# Substitutions in a minibinder against a Francisella asparaginase

The target is an isoaspartyl peptidase/L-asparaginase from Francisella tularensis, or possibly one domain of it. Its binding site is an exposed strand with a helix and loops nearby.

Target sequence: PIIGAGSYADSRYGACACTHTGEMAIRCSTARSVVLYMKMGMSVKDSVLEAVKDLRHLKTGYRDDLTSHALDNQDTHNVAIFKGS

The starting minibinder, 94 residues long: PSPLFRRFVRLLERLQREARSARDVKRMIRRFARRNARRIRLGSMRLDRDEDGNPVVVAVLVSRRGRRVADIDVTLGDNEVLGAKLTYRAAALN

Modelled complex:
């Protein structure tokens, strides 16, 4: 398991685990947003991108690499690695 | 997750750490495709640009039947990778 990862799963729509510099509550909120966007009909890829945009607008000082692992209910995986500042 | 998926993830990590140019990225992706030729082949690879004008290497890897297994997008800055993304479709290998 990834220690410190925020995660969220909903068997109807998918799951996401992510790491970044935010507190655990924020990491979990980011993961939940990915699943929520998929619930709204967005692809797993677009859901991750939208959640990352949300995080950037809500959090100043984002410093570390971000890693996101998301999976939709069609067994499509999205892995994104972004360089921190 | 399958062994092939884990190999793709390791490739993504190596790209971010080691690649310094679009040429590096292309070379590493071609080598990966050759090393895994029993399952996949390179379907396409091009150099594109993102909304900010950064170069992006865009690669599609397909199964032996031509089904889309993976998309890899690698965004480049000055002598470094700014980000790397993998979309992997396990069902394409069934």
């Amino acid at each position: 398991p990834i220690i410190g990862a925020g995660s969220y799963a909903d068997s109807r729509y998918g799951a996401c685990a992510c790491t970044h510099t935010g507190e655990m509550a924020i990491r979990c909120s980011t993961a939940r947003s990915v699943v929520l966007y998929m619930k709204m009909g967005m692809s797993v890829k677009d859901s991750v991108l939208e959640a990352v945009k949300d995080l950037r607008h809500l959090k100043t000082g984002y410093r570390d690499d971000l890693t996101s692992h998301a999976l939709d209910n069609q067994d499509t995986h999205n892995v994104a690695i972004f360089k921190g500042s | 997750p399958s062994p092939l998926f884990r190999r793709f993830v390791r490739l993504l990590e190596r790209l971010q750490r080691e690649a310094r140019s679009a040429r590096d990225v292309k070379r590493m992706i071609r080598r990966f495709a050759r090393r895994n030729a029993r399952r996949i082949r390179l379907g396409s690879m091009r150099l594109d640009r993102d909304e900010d004008g950064n170069p992006v290497v865009v690669a599609v890897l397909v199964s032996r039947r031509g089904r889309r297994v993976a998309d890899i997008d690698v965004t480049l800055g000055d002598n470094e990778v700014l980000g790397a993304k993998l979309t992997y479709r396990a069902a394409a290998l069934n």

The binder's fourth strand pairs with the target's backbone from His77 to Lys83, while its first helix lies over the target's His77, Val79 and Ile81. Each design changes the parent, meaning the best binder so far, and headings name binder residues. All structures and outcomes here come from computation, with no experimental test.

## Aspartate in place of Leu82

Leu82, on the pairing strand, makes a backbone hydrogen bond to the target's Lys83. In what direction, if any, does aspartate move binding?

Downward, the prediction says, and the complex cannot be placed reliably. Aspartate is a poor strand former and may unsettle the pairing.

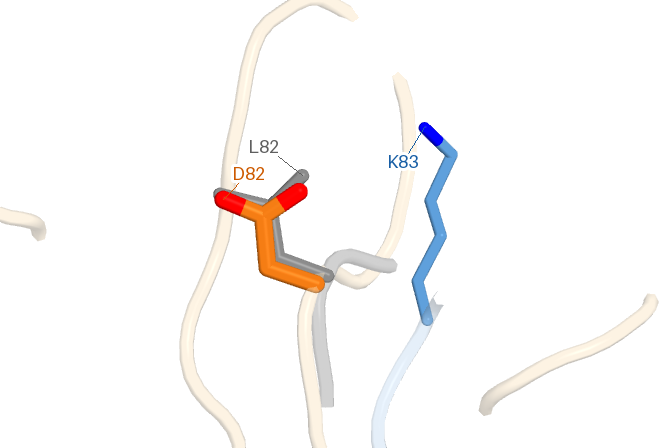
Aspartate in place of Leu82 near the target's Lys83, with the old side chain gray, the new one orange and target residues blue. Each close-up shows one of several predicted models, with close polar atoms joined by dashes; the text follows the consensus of the predictions, so the two can differ.

## Tryptophan in place of Val9

Val9, in the first helix, only grazes the target's Val79. Is it true that the tryptophan variant binds more poorly than the parent?

No, it is predicted to bind more strongly, and it becomes the parent. Trp9 packs against the target's His69 and Val79, probably filling space that valine cannot reach. The binder's Ala90 also meets the target's Asp75.

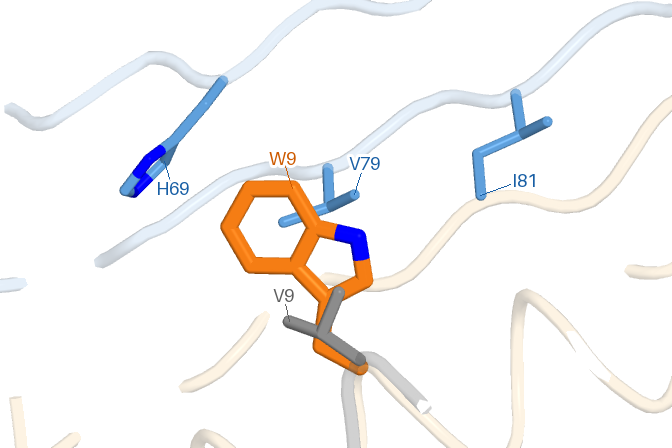
Tryptophan in place of Val9, with the target's His69, Val79 and Ile81.

## Alanine in place of Gly83

Gly83, in the pairing strand, brushes the target's Ile81 and Phe82. How does alanine alter the interaction?

The modelled interaction is enhanced, and Ala83 is carried forward. Its methyl group rests on the target's Phe82, and replacing a flexible glycine may also steady the strand.

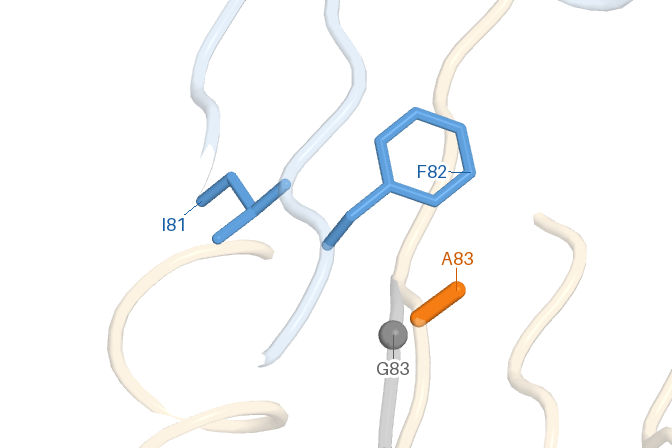
Alanine in place of Gly83, with the target's Ile81 and Phe82.

## Leucine in place of Ala83, glycine in place of Ala90

Ala83 touches the target's Phe82, while Ala90, in the loop after the strand, bonds to the backbone of the target's Asp75. Which way does this pair push binding?

Sharply downward in the prediction. Both contacts survive, so they do not explain the drop. Crowding by leucine and looseness from glycine are both plausible.

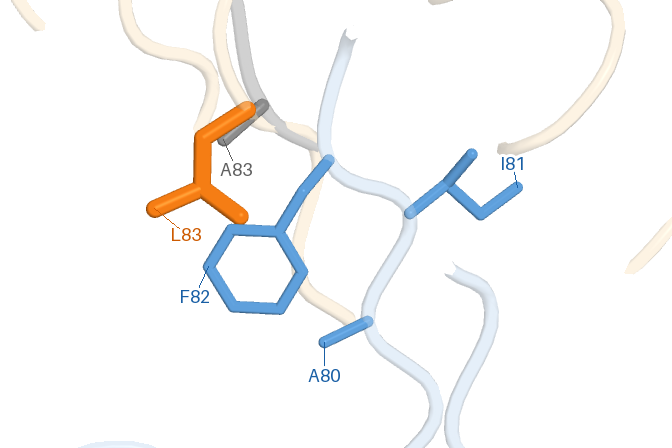
Leucine in place of Ala83, with the target's Ala80, Ile81 and Phe82.

## Phenylalanine in place of Leu82

Leu82 meets the target's Lys83 through its backbone. Where, if anywhere, does phenylalanine move binding?

Predicted binding falls, though the hydrogen bond remains and the contacts offer no explanation. Since aspartate also does worse, leucine may simply fit its surroundings best.

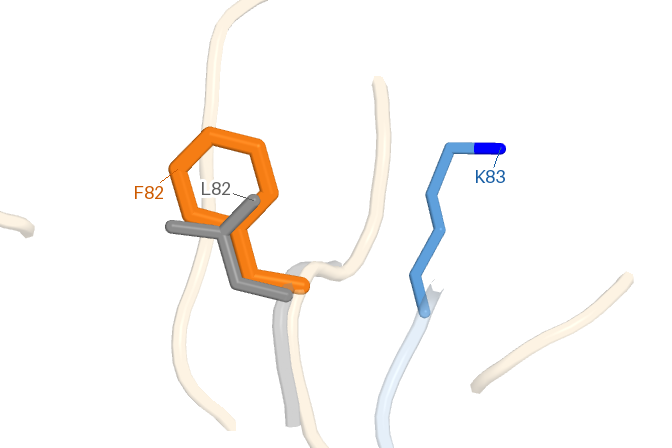
Phenylalanine in place of Leu82, with the target's Lys83.

## Leucine in place of Ala83

This design changes only Ala83, which lies against the target's Phe82. Is the variant a poorer binder than the parent?

Yes, it is expected to be. Leucine keeps that contact, but the binder's Lys85 leaves the target's Ala80 and approaches the like-charged Lys45, suggesting that the extra bulk displaces its neighbors. The drop is smaller than with Gly90 included, so that glycine probably adds a cost.

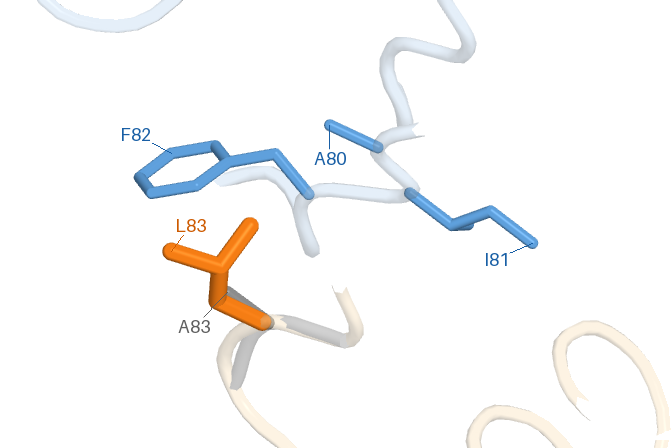
Leucine alone in place of Ala83, with the target's Ala80, Ile81 and Phe82.

## Histidine in place of Arg89

Arg89, at the strand's end, makes only glancing contact with the target's Asp75 and Thr76. What does histidine do to the interaction?

It leaves the computed interaction about the same, and the parent stays. Histidine is just as peripheral, so little seems to depend on this side chain.

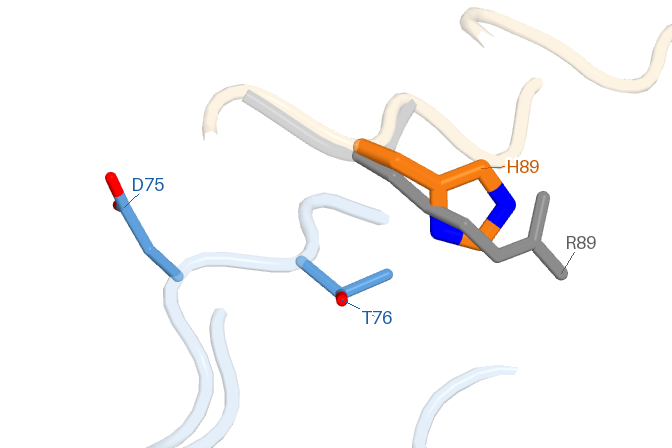
Histidine in place of Arg89, with the target's Asp75 and Thr76.

## Isoleucine in place of Trp9

Trp9 spans the target's His69 and Val79. In which direction does isoleucine push binding?

Downward, as modelled. Isoleucine reaches Val79 but misses His69. The binder's Leu86 also loses its packing on Val79, and Ala90 its bond to the target's Asp75. Like valine, isoleucine seems too short here.

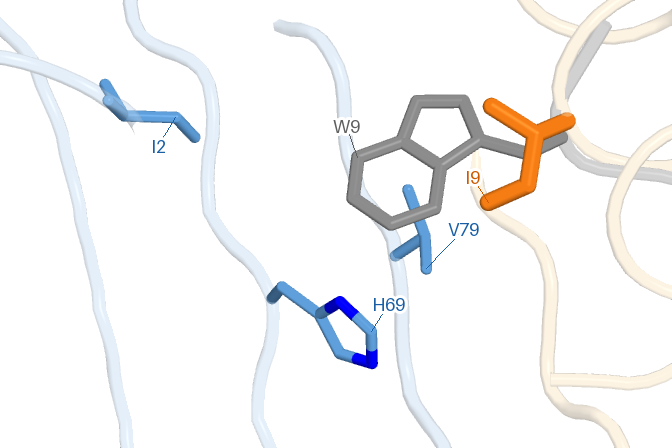
Isoleucine in place of Trp9, with the target's Ile2, His69 and Val79.

## Tyrosine in place of Gln16, arginine in place of Lys85

Gln16, in the first helix, touches the target's Ile81, and Lys85, on the strand, touches its Ala80. In what direction, if any, do these substitutions move binding?

Predicted binding rises, making this the parent. Tyr16 hydrogen-bonds to the target's Asp65 and packs against Asp65, Ile81 and Lys83. Arg85 covers the target's Ala80 and Phe82, despite lying near the positive Lys45. Broader contact probably helps, though neither substitution can be credited alone.

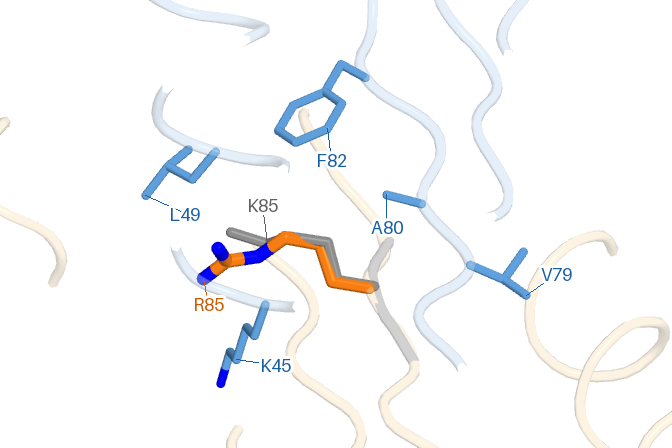
Arginine in place of Lys85, with the target's Lys45, Leu49, Val79, Ala80 and Phe82.

## Isoleucine in place of Glu80, histidine in place of Tyr88

Glu80, in a loop, forms a salt bridge with the target's Lys83. Tyr88, on the strand, packs against the target's His77 and bonds to its backbone. Does this variant bind more poorly than the parent?

Yes, far more poorly by prediction. The binder shifts, His88 loses His77, and the first helix gives up packing on the target's His69 and Val79. Ile80 still touches Lys83 but cannot pair with its charge. Changing both ends of the strand may loosen its alignment.

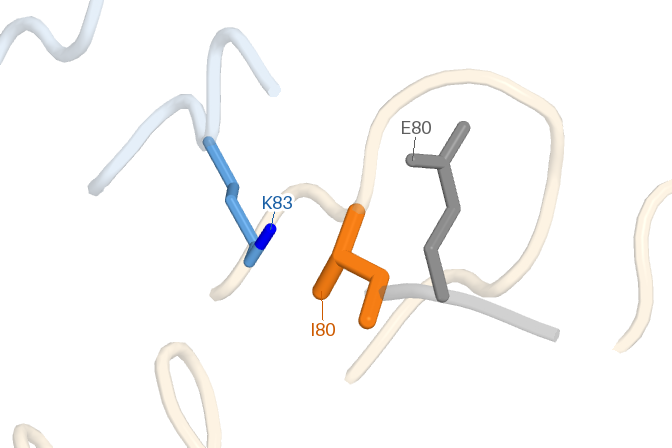
Isoleucine in place of Glu80 near the target's Lys83, with the old binder laid onto the new pose.

## Phenylalanine in place of Tyr88

Tyr88 holds the target's His77 by both ring and backbone. How does phenylalanine alter the interaction?

The predicted interaction hardly changes, and tyrosine stays. Both contacts persist, suggesting that the hydroxyl is dispensable.

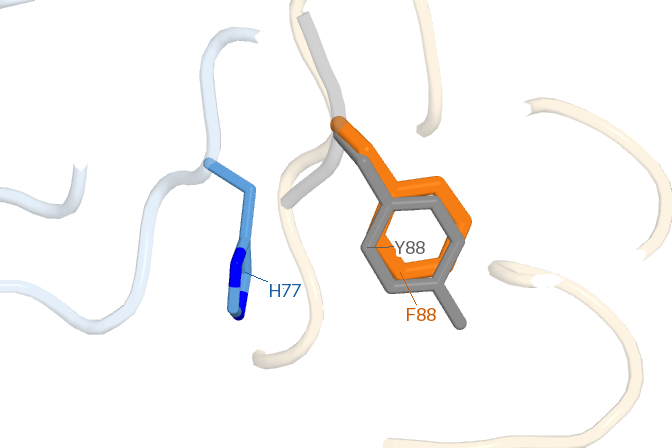
Phenylalanine in place of Tyr88, with the target's His77.

## Glutamate in place of Tyr16, phenylalanine in place of Ala90

Tyr16 contacts the target's Asp65, Ile81 and Lys83, and Ala90 bonds to its Asp75. Which way does this pair push binding?

Neither way in the model, so the parent stands. Glu16 loses Asp65 but forms a salt bridge with Lys83. Phe90 packs against the target's Asp75 and His77, while the binder's Tyr88 stops packing on His77. Gains and losses may cancel.

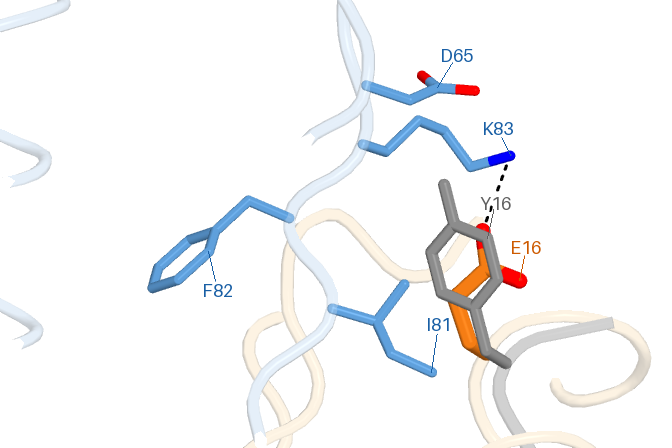
Glutamate in place of Tyr16, with the target's Asp65, Ile81, Phe82 and Lys83.

## Tryptophan in place of Glu51

Glu51, in a loop, forms a salt bridge with the target's Lys53. Where, if anywhere, does tryptophan move binding?

Predicted binding stays put, and so does the parent. Tryptophan finds no lasting contact, so the lost bridge is probably worth little, as is common for exposed charge pairs.

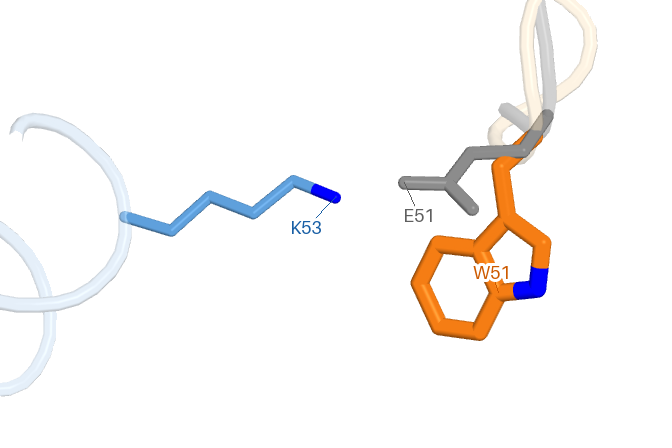
Tryptophan in place of Glu51, with the target's Lys53.

## Lysine in place of Glu80, leucine in place of Ala90

Glu80 pairs with the target's Lys83, and Ala90 with the backbone of its Asp75. Is this variant a weaker binder than the parent?

No, computed binding is comparable, and neither substitution is kept. Lys80 packs against Lys83 without a salt bridge, and Leu90 keeps the backbone bond. The binder's Phe5 loses its contacts, while Trp9, Tyr16 and Arg89 gain some, perhaps compensating.

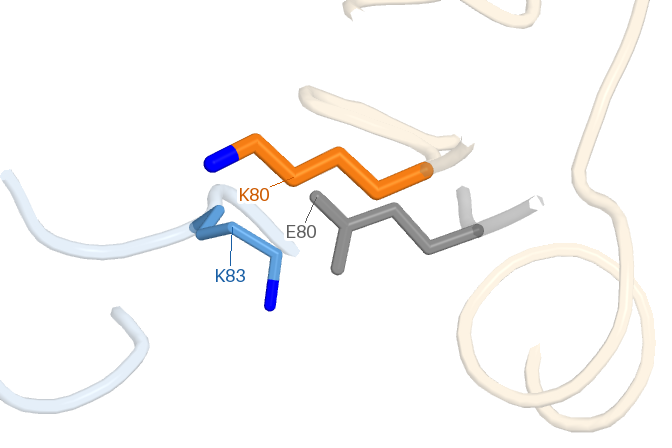
Lysine in place of Glu80, with the target's Lys83.

## Phenylalanine in place of Glu13

Glu13, in the first helix, skims the target's Ile81. What does phenylalanine do to the interaction?

The prediction is essentially unchanged, and glutamate stays. The ring does pack against Ile81, but the binder's Tyr16 already touches that residue, so more cover may add little.

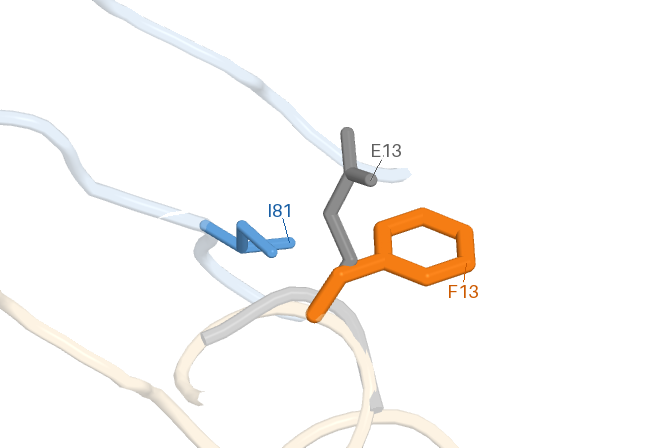
Phenylalanine in place of Glu13, with the target's Ile81.

## Alanine in place of Arg85, lysine in place of Leu86

Arg85 lies on the target's Ala80 and Phe82. Leu86, mid-strand, packs against the target's Val79 and hydrogen-bonds with Asn78 and Val79. In which direction does this pair push binding?

Steeply downward in the prediction, with no dependable placement of the binder. Alanine offers less surface and lysine brings charge to a nonpolar spot, so either could be responsible.

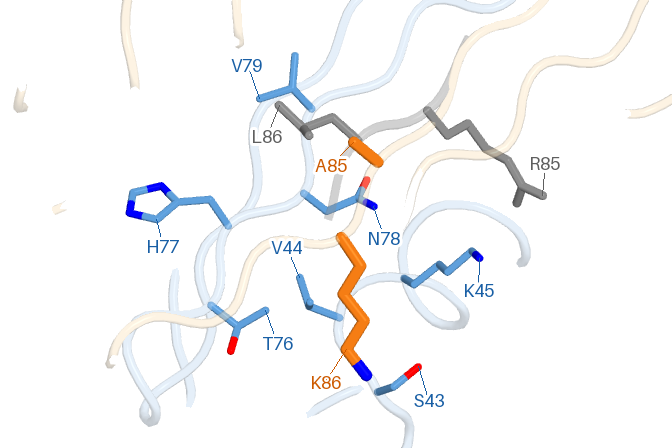
Lysine in place of Leu86 and alanine in place of Arg85, laid onto the parent's pose near the target's Lys45, Asn78 and Val79.

## Proline in place of Glu80

Glu80 both packs against the target's Lys83 and pairs with its charge. In what direction, if any, does proline move binding?

Modelled binding declines, and Pro80 has no stable target contact. Since the design with lysine here holds level, the cause may be lost packing or a constrained loop more than lost charge.

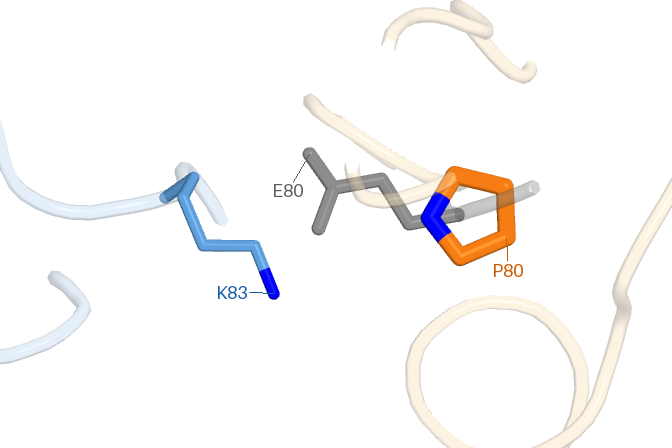
Proline in place of Glu80, with the target's Lys83.

## Threonine in place of Phe5, isoleucine in place of Val81

Phe5, in the first helix, packs against the target's His69, His77 and Val79. The binder's Val81, in a loop, grazes the target's Lys83. Does this variant bind more poorly than the parent?

No, it is predicted to bind more strongly, and both substitutions are kept. Thr5 makes no lasting contact, and the new isoleucine remains marginal. The binder's Arg89 gains packing on the target's Thr76, while Trp9 and Leu86 lose theirs on Val79. These contacts do not explain the gain, and neither substitution is tried alone.

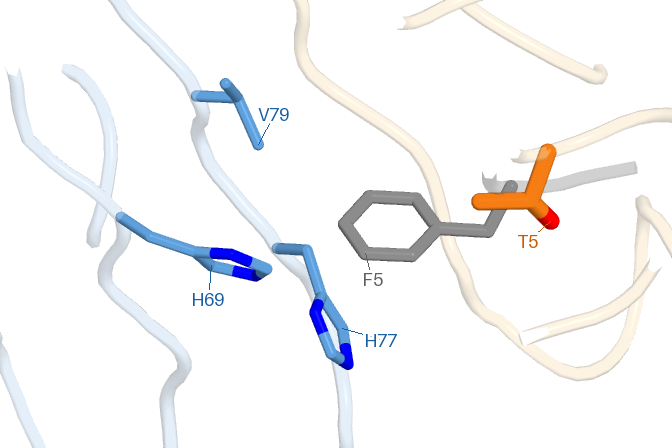
Threonine in place of Phe5, with the target's His69, His77 and Val79.

## Alanine in place of Leu12, tyrosine in place of Leu86

Leu12, in the first helix, packs against the target's Val79, and Leu86 bonds to that residue's backbone. How does this pair alter the interaction?

The predicted interaction is greatly diminished, and no reliable pose emerges. Alanine may leave a cavity, or tyrosine may crowd the space between helix and strand.

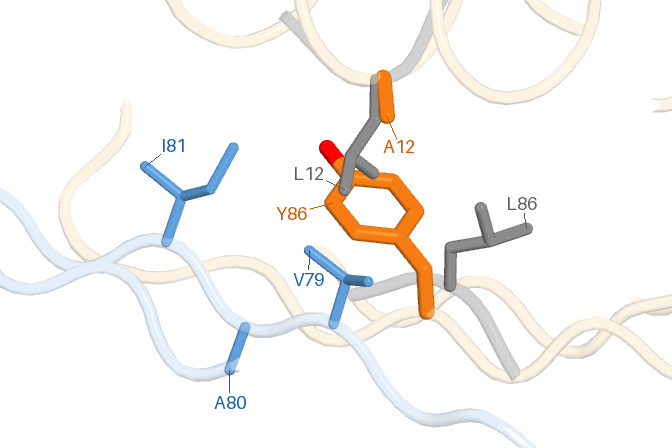
Tyrosine in place of Leu86 and alanine in place of Leu12, laid onto the parent's pose near the target's Val79, Ala80 and Ile81.

## What this target wants from a binder

The best design carries Thr5, Trp9, Tyr16, Ile81, Ala83 and Arg85. Its interface is modelled with confidence, and it is predicted to bind far better than the start.

Final sequence: PSPLTRRFWRLLERLYREARSARDVKRMIRRFARRNARRIRLGSMRLDRDEDGNPVVVAVLVSRRGRRVADIDVTLGDNEILAARLTYRAAALN

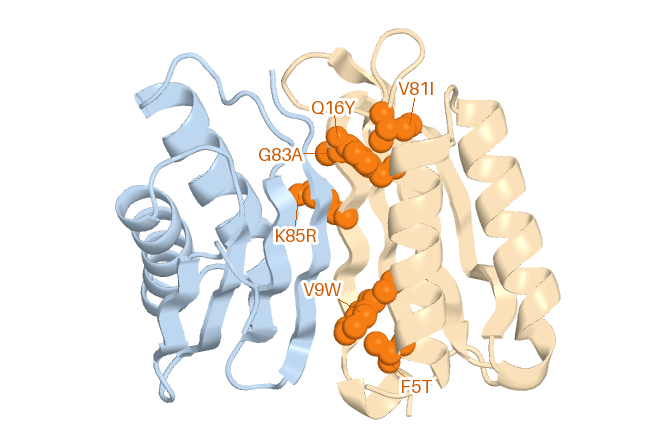
The final complex, with the target pale blue, the binder pale orange and side chains that differ from the start as orange spheres.

The predictions favor a paired strand, with binder positions 82, 84, 86, 88 and 90 bonding to the backbone of the target's Lys83, Ile81, Val79, His77 and Asp75. Along it, they prefer leucine at 82 and a small alanine at 83, and accept tyrosine or phenylalanine at 88.

In the binder's helix, they favor a large aromatic at 9 that reaches the target's His69. Tyr16 and Arg85 help as a pair, as do Thr5 and Ile81. Leu12 and Leu86, beside the target's Val79, are best retained, although the evidence comes only from double substitutions. Binder positions 13, 51 and 89 tolerate the changes tried.

The predictions argue against proline at binder position 80, aspartate or phenylalanine at 82, bulk at 83, shorter aliphatic side chains at 9 and, less certainly, glycine at 90 and the combination of Ile80 with His88.